Target, UPF0125 protein MUS1_14960 from Gammaproteobacteria (possibly one domain of it): MRIEVAYALPEKQKIVSLEVEEGCTVRDAVRRSNINVFFPDVDLETVKVGIFGKSVRNPEEQALKEGERIELYRELLVDPKQARANRAAKTAKD
Starting binder, a nanobody: QVQLVESGGGLVQAGGSLRLSCAASGNISTDHIMGWYRQTPGSQRELVATIEYDENGYAGNTNYVDSVKGRFTISGDNAKNTVYLQMSSLKPEDTAVYYCNLLIALDSGFRAEAYWGQGTQVTVSS

Co-folded model of the target and the binder:
Amino acid sequence: MRIEVAYALPEKQKIVSLEVEEGCTVRDAVRRSNINVFFPDVDLETVKVGIFGKSVRNPEEQALKEGERIELYRELLVDPKQARANRAAKTAKD
Amino acid sequence: QVQLVESGGGLVQAGGSLRLSCAASGNISTDHIMGWYRQTPGSQRELVATIEYDENGYAGNTNYVDSVKGRFTISGDNAKNTVYLQMSSLKPEDTAVYYCNLLIALDSGFRAEAYWGQGTQVTVSS
């Protein structure tokens, strides 16, 4: 089945399409998209995701449907792992 | 519409060499990135090496994971739409299924398509 993985910053955006098997999970499709090649700060293992404007709470467990687009949300925590991202996350909680 | 065919895997002794090939069928003359990834059972697929293709062909940027720097070389043949992974000084920890990946740019780079090969087994005996 065909699915899409999308990410956008103010001046750069990508939609990556790929073929996946039935039963492929949301997180597995994100892993296989390799969208982090275009966005090195995205951690494919932890990035928050949504489908049709709704957050996916358990991306490791939710199966995809034909033609769905996974939207990656901008992360507060990115590689190199901790210090800058932790400051951004603290600021966002205030 | 694009198919990737990997070849060159096999069994090799530690310290030996192996050359993997990934041939792409179809039209891939637009900007793209080819790469090799590897996976052991129970782990996620890991980057090994990438090479960029642009108007100058595969003369572009390459990247390697630190564990293979100095031992593995990625290269491409523009005329054959093929990339190679020359692996030397092989170690038992290099044992994995090696997958070819292709990211083709579309719509002036706004969209891309991702393709994966079926994988080729590399086994390094001690």

Residues are numbered sequentially along each chain, so the nanobody positions do not follow an antibody numbering scheme. Everything said here about structure and binding is computed, not measured.

The target surface has two parts. One is β-strand: R2, E4, the run from Q13 to S17, and R69. The other is a helix carrying R31, R32, V37 and F38, interrupted by a loop at N34. Positive charge dominates, with E4 as an acidic exception, and I15, V37 and F38 supply greasy patches.

In the starting model, the nanobody meets this surface mainly through CDR3. The backbone of F110, A112 and A114 pairs with the target strand at I15 and S17. R111 forms a salt bridge with E4, and E113 forms one with R2. At the helical side, N101 hydrogen-bonds to N34, while L103 rests on N34, V37 and F38. Framework residues Y37, Q44 and W116 add contacts with N34, R31 and R32.

## Trial 1: R to Y at position 111

Per the model, R to Y at position 111 probably lowers affinity for the target, and by a wide margin, so R111 stays. In the best design so far, this CDR3 side chain forms a salt bridge with the target's E4 and lies against I15, although R69 nearby has the same charge. No reliable placement emerges for the Y111 variant, so its contacts can't be read. A likely factor is that Y has no positive charge to offer E4.

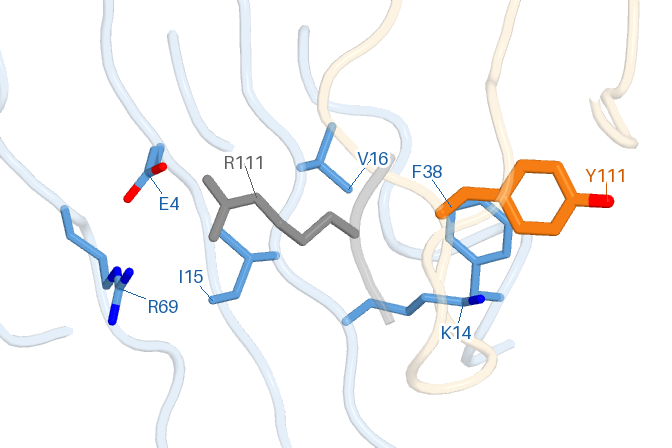
R to Y at position 111, with the variant laid onto the earlier design's pose: old side chain gray, new one orange, and target residues E4, K14, I15, V16, F38 and R69 blue. Dashes in these pictures mark polar contacts in a single prediction; some don't hold up in repeat predictions, and the text doesn't count them.

## Trial 2: H to R at position 32

Relative to the best design so far, H to R at position 32 is predicted to make the binder an equivalent binder of the target. The substitution is not carried forward. Position 32 lies in CDR1, and neither H32 nor R32 of the binder holds a steady contact with the target. The added positive charge therefore has no modelled partner, which probably explains why so little changes.

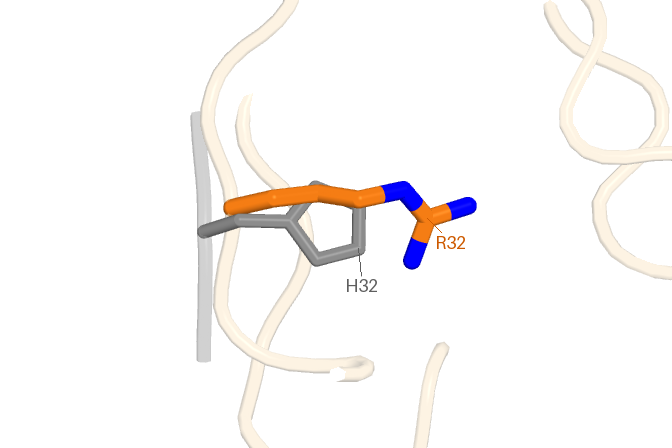
Close-up of H to R at position 32, where no target residue is close enough to be drawn.

## Trial 3: N to V at position 101

For N to V at position 101, the model expects binding to fall sharply, and N101 is kept. This CDR3 residue hydrogen-bonds to the target's N34 in the best design so far. With V101, the prediction gives no trustworthy pose, so there is no new set of contacts to compare. V has a nonpolar side chain that cannot replace the hydrogen bond made by N, which may contribute to the predicted loss.

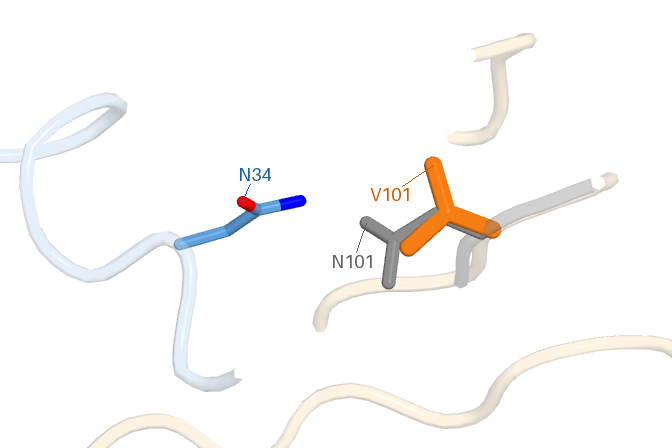
N to V at position 101, with the variant laid onto the earlier design's pose and target residue N34 drawn.

## Trial 4: I to V at position 33

Per the model, I to V at position 33 probably does not alter affinity for the target, and I33 remains in the best design so far. This CDR1 side chain only grazes V37 and F38 on the target; the shorter V33 grazes V37 alone. Elsewhere, E113 loses its salt bridge with R2, W116 loses its contact with N34, and the binder's R45 comes near the like-charged R32. The contacts don't explain why these losses leave the prediction level.

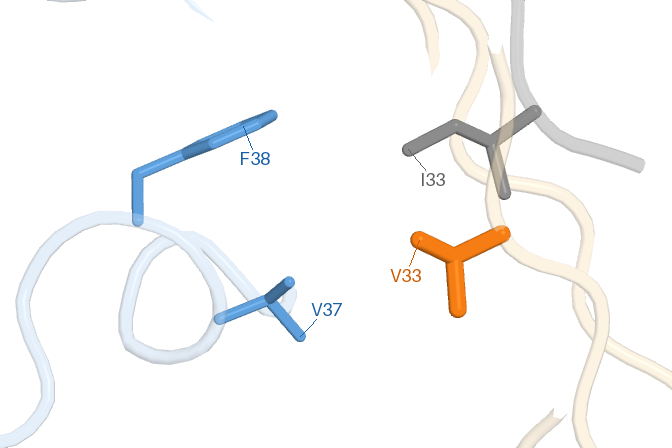
Close-up of I to V at position 33, with target residues V37 and F38 drawn.

## Trial 5: R to F at position 111

Relative to the best design so far, R to F at position 111 is predicted to make the binder a much poorer binder of the target. R111 stays. F111 keeps the contact with the target's I15 but gives up the salt bridge with E4. The whole pose also shifts, and with it go the salt bridge from E113 to R2 and the contact between W116 and N34. The inference is that a greasy ring on I15 does not make up for the missing charge.

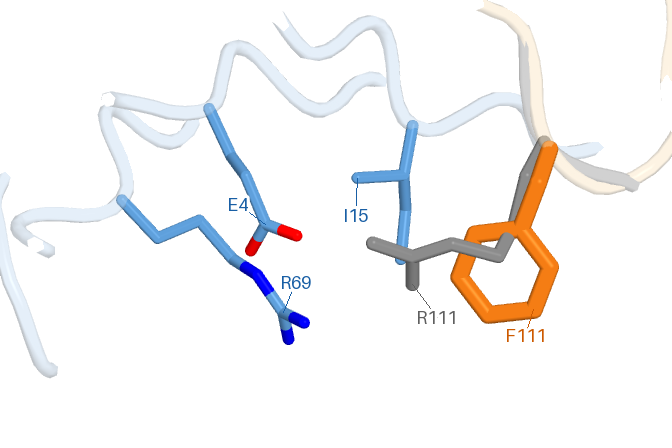
Close-up of R to F at position 111, with target residues E4, I15 and R69 drawn.

## Trial 6: N to Y at position 101

For N to Y at position 101, the model expects binding to fall by a large amount, so the substitution is dropped. Y101 still hydrogen-bonds to the target's N34 and now lies against it as well. In the same model, however, L103 and W116 both lose their contacts with N34. The larger Y side chain probably takes space that these neighbours were using, so its own gain comes at their expense.

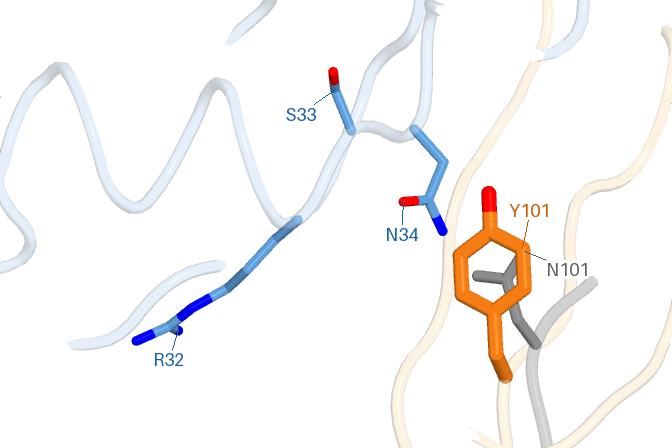
Close-up of N to Y at position 101, with target residues R32, S33 and N34 drawn.

## Trial 7: A to I at position 114

Per the model, A to I at position 114 probably lowers affinity for the target, by a plain margin, and A114 is retained. A114 pairs through its backbone with the target's S17, and I114 keeps that pairing while its side chain reaches V16, L18, S33 and N34. Around it, N101 loses its hydrogen bond to N34, L103 loses contact with N34, and Q44 moves from R31 to E45. R45 also ends up near the like-charged R32. The bulk of I probably disturbs more than its new contacts repay.

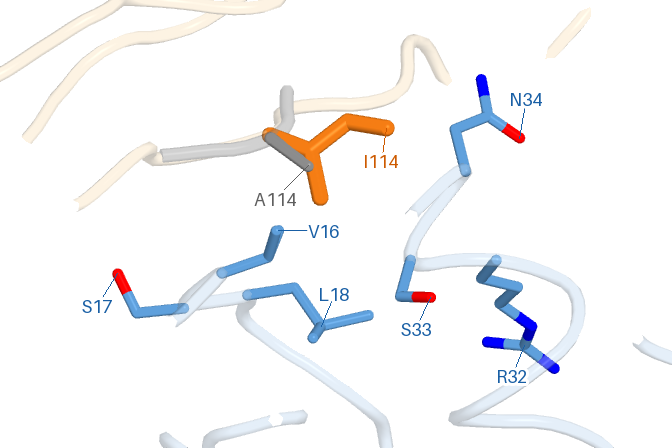
Close-up of A to I at position 114, with target residues V16, S17, L18, R32, S33 and N34 drawn.

## Trial 8: R to P at position 111

Relative to the best design so far, R to P at position 111 is predicted to make the binder a far poorer binder of the target. R111 is kept again. The side chain being replaced bridges to the target's E4 and covers I15, with R69 close by. The P111 variant yields no dependable pose, so what it might touch is unknown. Like Y and F, P lacks the positive charge that faces E4, and that is the likeliest common thread.

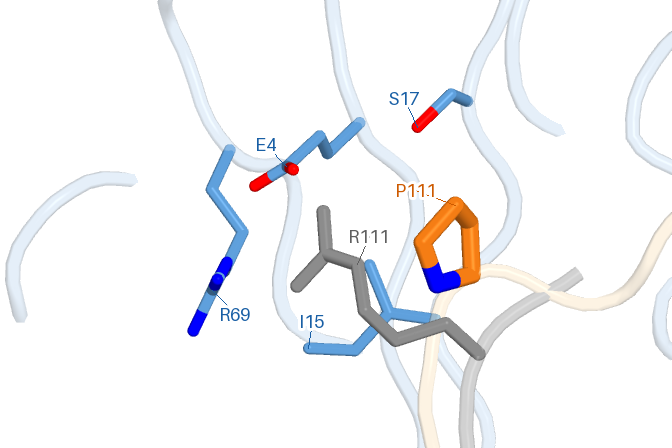
Close-up of R to P at position 111, with target residues E4, I15, S17 and R69 drawn.

## Trial 9: A to R at position 112

For A to R at position 112, the model expects binding to drop steeply, and A112 stays in place. In the best design so far, the backbone of this residue pairs with the target's I15 and S17, while its small side chain sits against F38. The R112 variant has no pose firm enough to interpret. A long, charged side chain is probably a poor match for a spot facing the greasy F38.

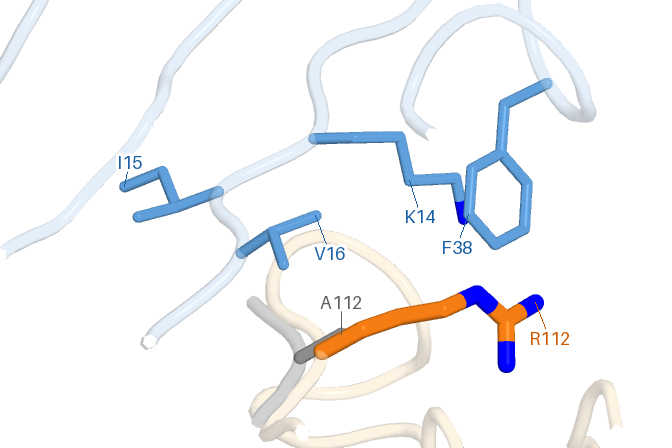
Close-up of A to R at position 112, with target residues K14, I15, V16 and F38 drawn.

## Trial 10: F to M at position 110

Per the model, F to M at position 110 probably does not alter affinity for the target, and the best design so far keeps F110. The F side chain touches the target's Q13 and I15, while its backbone pairs with I15. M110 keeps the backbone pairing and the contact with Q13 but loses the side-chain contact with I15. Both side chains are sizeable and nonpolar, which probably makes the exchange a mild one.

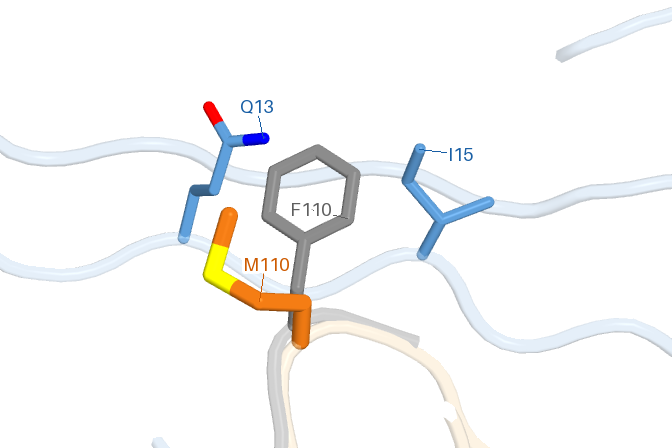
Close-up of F to M at position 110, with target residues Q13 and I15 drawn.

## Trial 11: F to G at position 110

Relative to the best design so far, F to G at position 110 is predicted to make the binder a better binder of the target. The improvement is plain, and G110 is carried forward. With no side chain, G110 gives up the contacts with the target's Q13 and I15 but keeps the backbone pairing with I15. The neighbouring G109 also loses its backbone hydrogen bond to K14. The contact list only shrinks, so it does not explain the predicted gain.

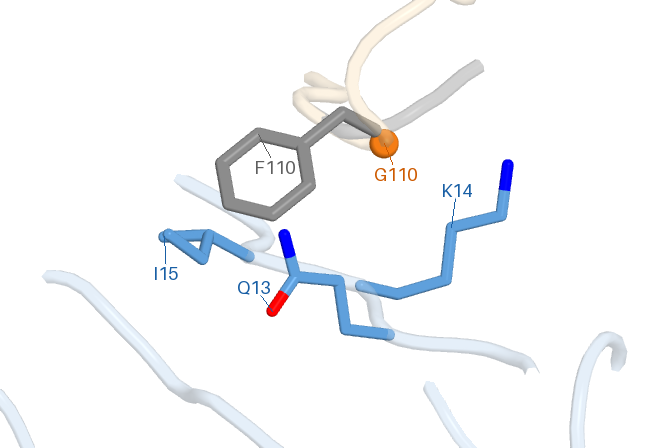
Close-up of F to G at position 110, with target residues Q13, K14 and I15 drawn.

## Trial 12: R to Y at position 111, now beside G110

For R to Y at position 111, the model expects binding to fall heavily, so R111 remains. This is the substitution from trial 1, made this time in the design carrying G110. Here Y111 does have a readable position, lying against the target's I15. The salt bridge with E4 is gone, and A112 loses a backbone hydrogen bond to S17. As with F, contact with I15 probably cannot stand in for the charge opposite E4.

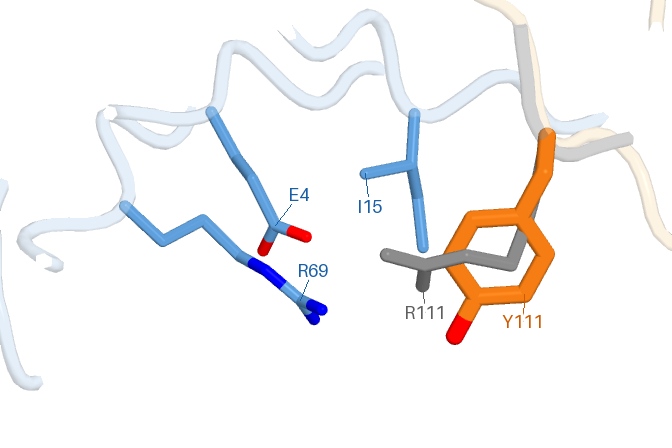
Close-up of R to Y at position 111, with target residues E4, I15 and R69 drawn.

## Trial 13: A to V at position 112

Per the model, A to V at position 112 probably boosts affinity for the target. The gain is plain, and V112 joins G110 in the best design so far. The backbone pairing with the target's I15 and S17 survives, though an additional backbone hydrogen bond to S17 is lost. The side chain still meets F38 and now reaches V16 too, while E113 gains contact with S17. V is larger than A and equally nonpolar, so it probably fills this greasy spot better.

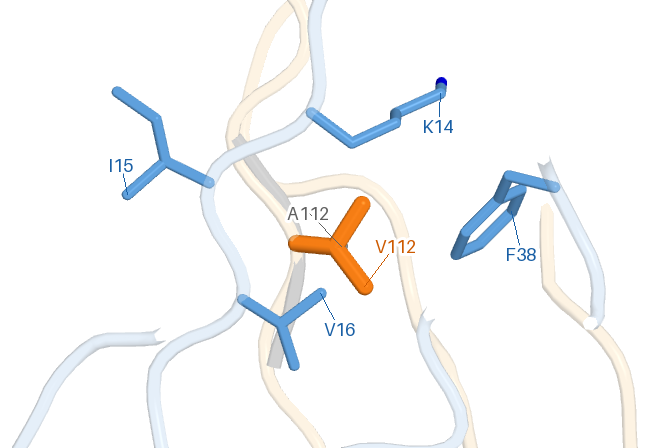
Close-up of A to V at position 112, with target residues K14, I15, V16 and F38 drawn.

## Trial 14: G to A at position 109

Relative to the best design so far, G to A at position 109 is predicted to make the binder an equivalent binder of the target. G109 is left as it was. This CDR3 residue only skims the target's Q13, whereas A109 makes a backbone hydrogen bond to it. The added methyl group is small and makes no target contact of its own, which fits the flat prediction. The new hydrogen bond brings no visible benefit.

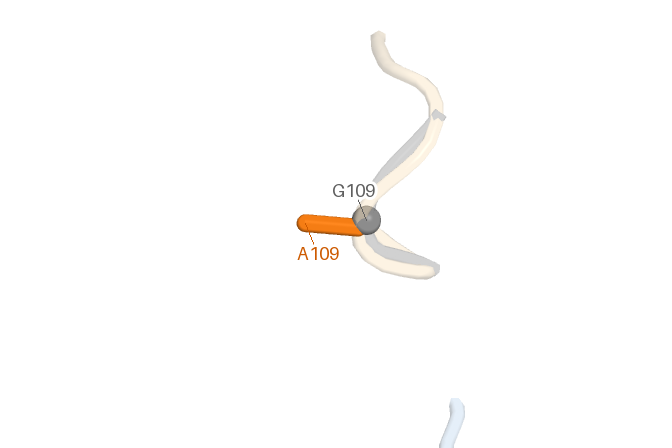
Close-up of G to A at position 109, where no target residue is close enough to be drawn.

## Trial 15: N to T at position 101

For N to T at position 101, the model expects binding to fall a long way, and N101 stays. T101 preserves the hydrogen bond to the target's N34, yet the surroundings rearrange. W116 loses its hydrogen bond to the backbone of R32 and its contact with N34, and Q44 leaves R31. In return, I33 settles on V37 and F38, and W116 touches L18. Keeping a polar group here is evidently not enough in the model; the size and shape of N probably matter too.

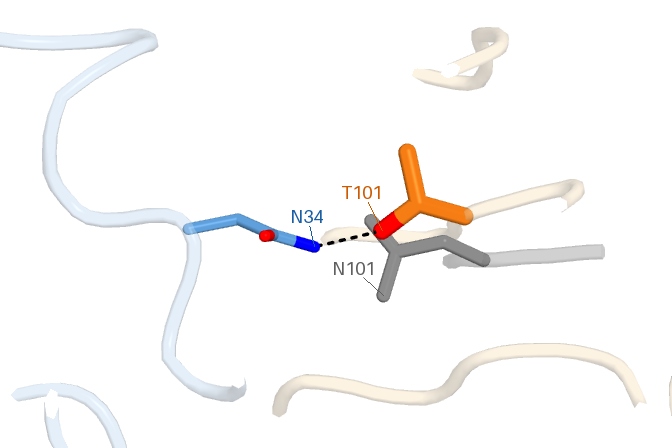
Close-up of N to T at position 101, with target residue N34 drawn.

## Trial 16: E to D at position 113

Per the model, E to D at position 113 probably does not alter affinity for the target, so E113 is kept. E113 forms a salt bridge with the target's R2 and touches S17. D113 retains the salt bridge and hydrogen-bonds to S17, while V112 adds a backbone hydrogen bond to S17. D is shorter than E but has the same negative charge, which probably accounts for the even result.

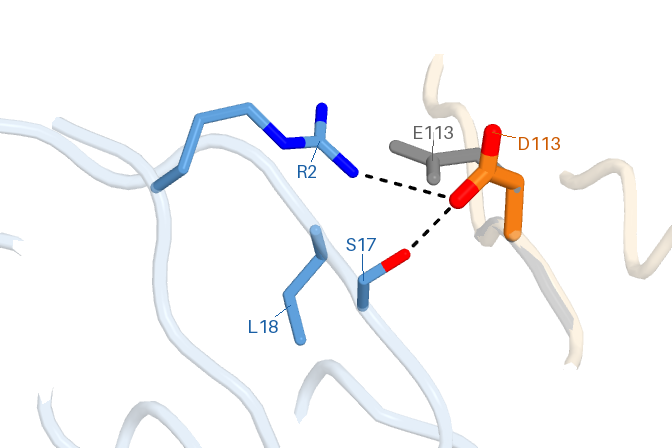
Close-up of E to D at position 113, with target residues R2, S17 and L18 drawn.

## Trial 17: E to Y at position 113

Relative to the best design so far, E to Y at position 113 is predicted to make the binder an equivalent binder of the target, and E113 again stays. Y113 has no charge to pair with the target's R2, so the salt bridge disappears. Its larger side chain instead rests on R2, S17 and L18, and Q44 gains a hydrogen bond to R31. The broader contact probably offsets the lost charge pairing.

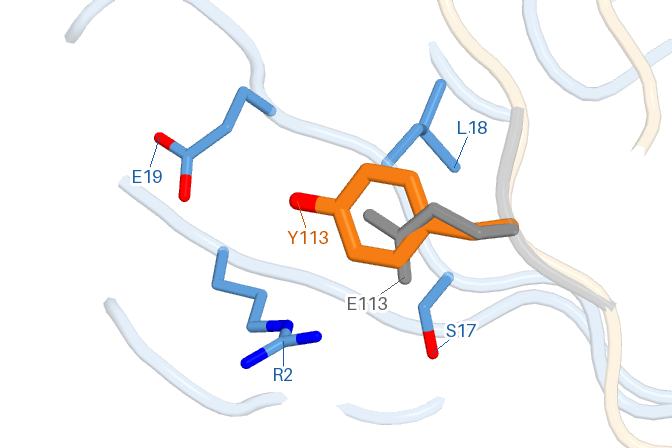
Close-up of E to Y at position 113, with target residues R2, S17, L18 and E19 drawn.

## Trial 18: V to I at position 112

For V to I at position 112, the model expects binding to hold, and V112 is retained. I112 keeps the backbone pairing with the target's I15 and S17 and the side-chain contacts with V16 and F38, adding one with K14. I is only slightly larger than V and just as nonpolar, so the spot was probably already well filled.

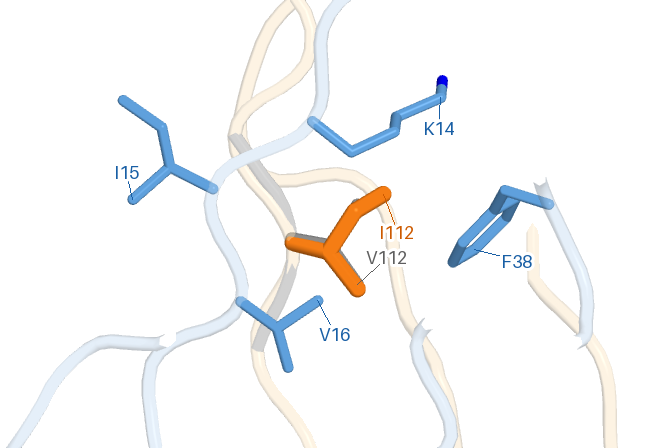
Close-up of V to I at position 112, with target residues K14, I15, V16 and F38 drawn.

## The final design

The overall best is the design reached in trial 13, which differs from the start by F to G at position 110 and A to V at position 112. Together, these substitutions give a large predicted improvement over the starting nanobody, and the modelled interface is confident.

Final binder: QVQLVESGGGLVQAGGSLRLSCAASGNISTDHIMGWYRQTPGSQRELVATIEYDENGYAGNTNYVDSVKGRFTISGDNAKNTVYLQMSSLKPEDTAVYYCNLLIALDSGGRVEAYWGQGTQVTVSS

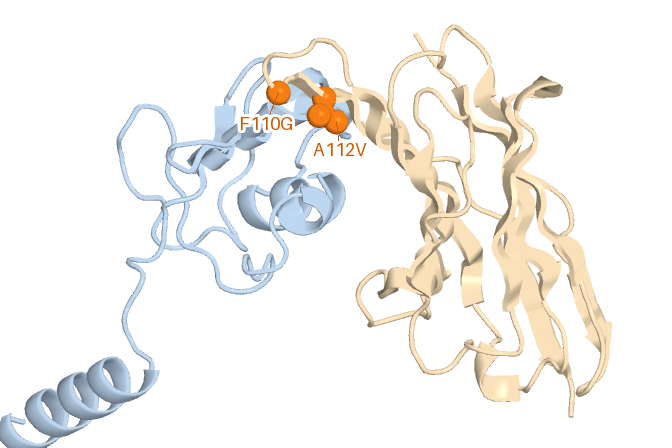
The whole final complex, with the target pale blue, the binder pale orange, and the side chains that differ from the start shown as orange spheres.

## What this target wants from a binder

The predictions favor a CDR3 whose backbone pairs with the target strand at I15 and S17, with side chains chosen position by position. At 111 they favor a positive charge facing E4: Y, F and P all bring large predicted losses, and contact with I15 does not rescue the aromatic ones. K was not tried, so whether any positive residue would do is open.

At 101, N is favored over V, Y and T. Two of those replacements still hydrogen-bond to N34, so that bond alone is not sufficient. The side chain also has to leave Q44, L103 and W116 free to hold N34 and the neighbouring helix.

At 112, a mid-sized nonpolar side chain suits the patch formed by V16 and F38. V is predicted to improve on A, I matches V, and the charged R is strongly disfavored. At 114, small is better: A outperforms I in the model, even though I touches more of the target.

Position 110 favors G over F, for reasons the contacts don't reveal, while M merely equals F. Position 113 is tolerant: E, D and Y come out level, so a salt bridge with R2 is one workable option among several. Positions 32, 33 and 109 also accept the single change tried at each, with little predicted effect.

The things to avoid are removing the charge opposite E4, replacing N101, placing a long charged side chain against F38, and adding bulk at 114. Counting contacts is also a poor guide here, since one predicted gain came with fewer of them and several losses came with new ones.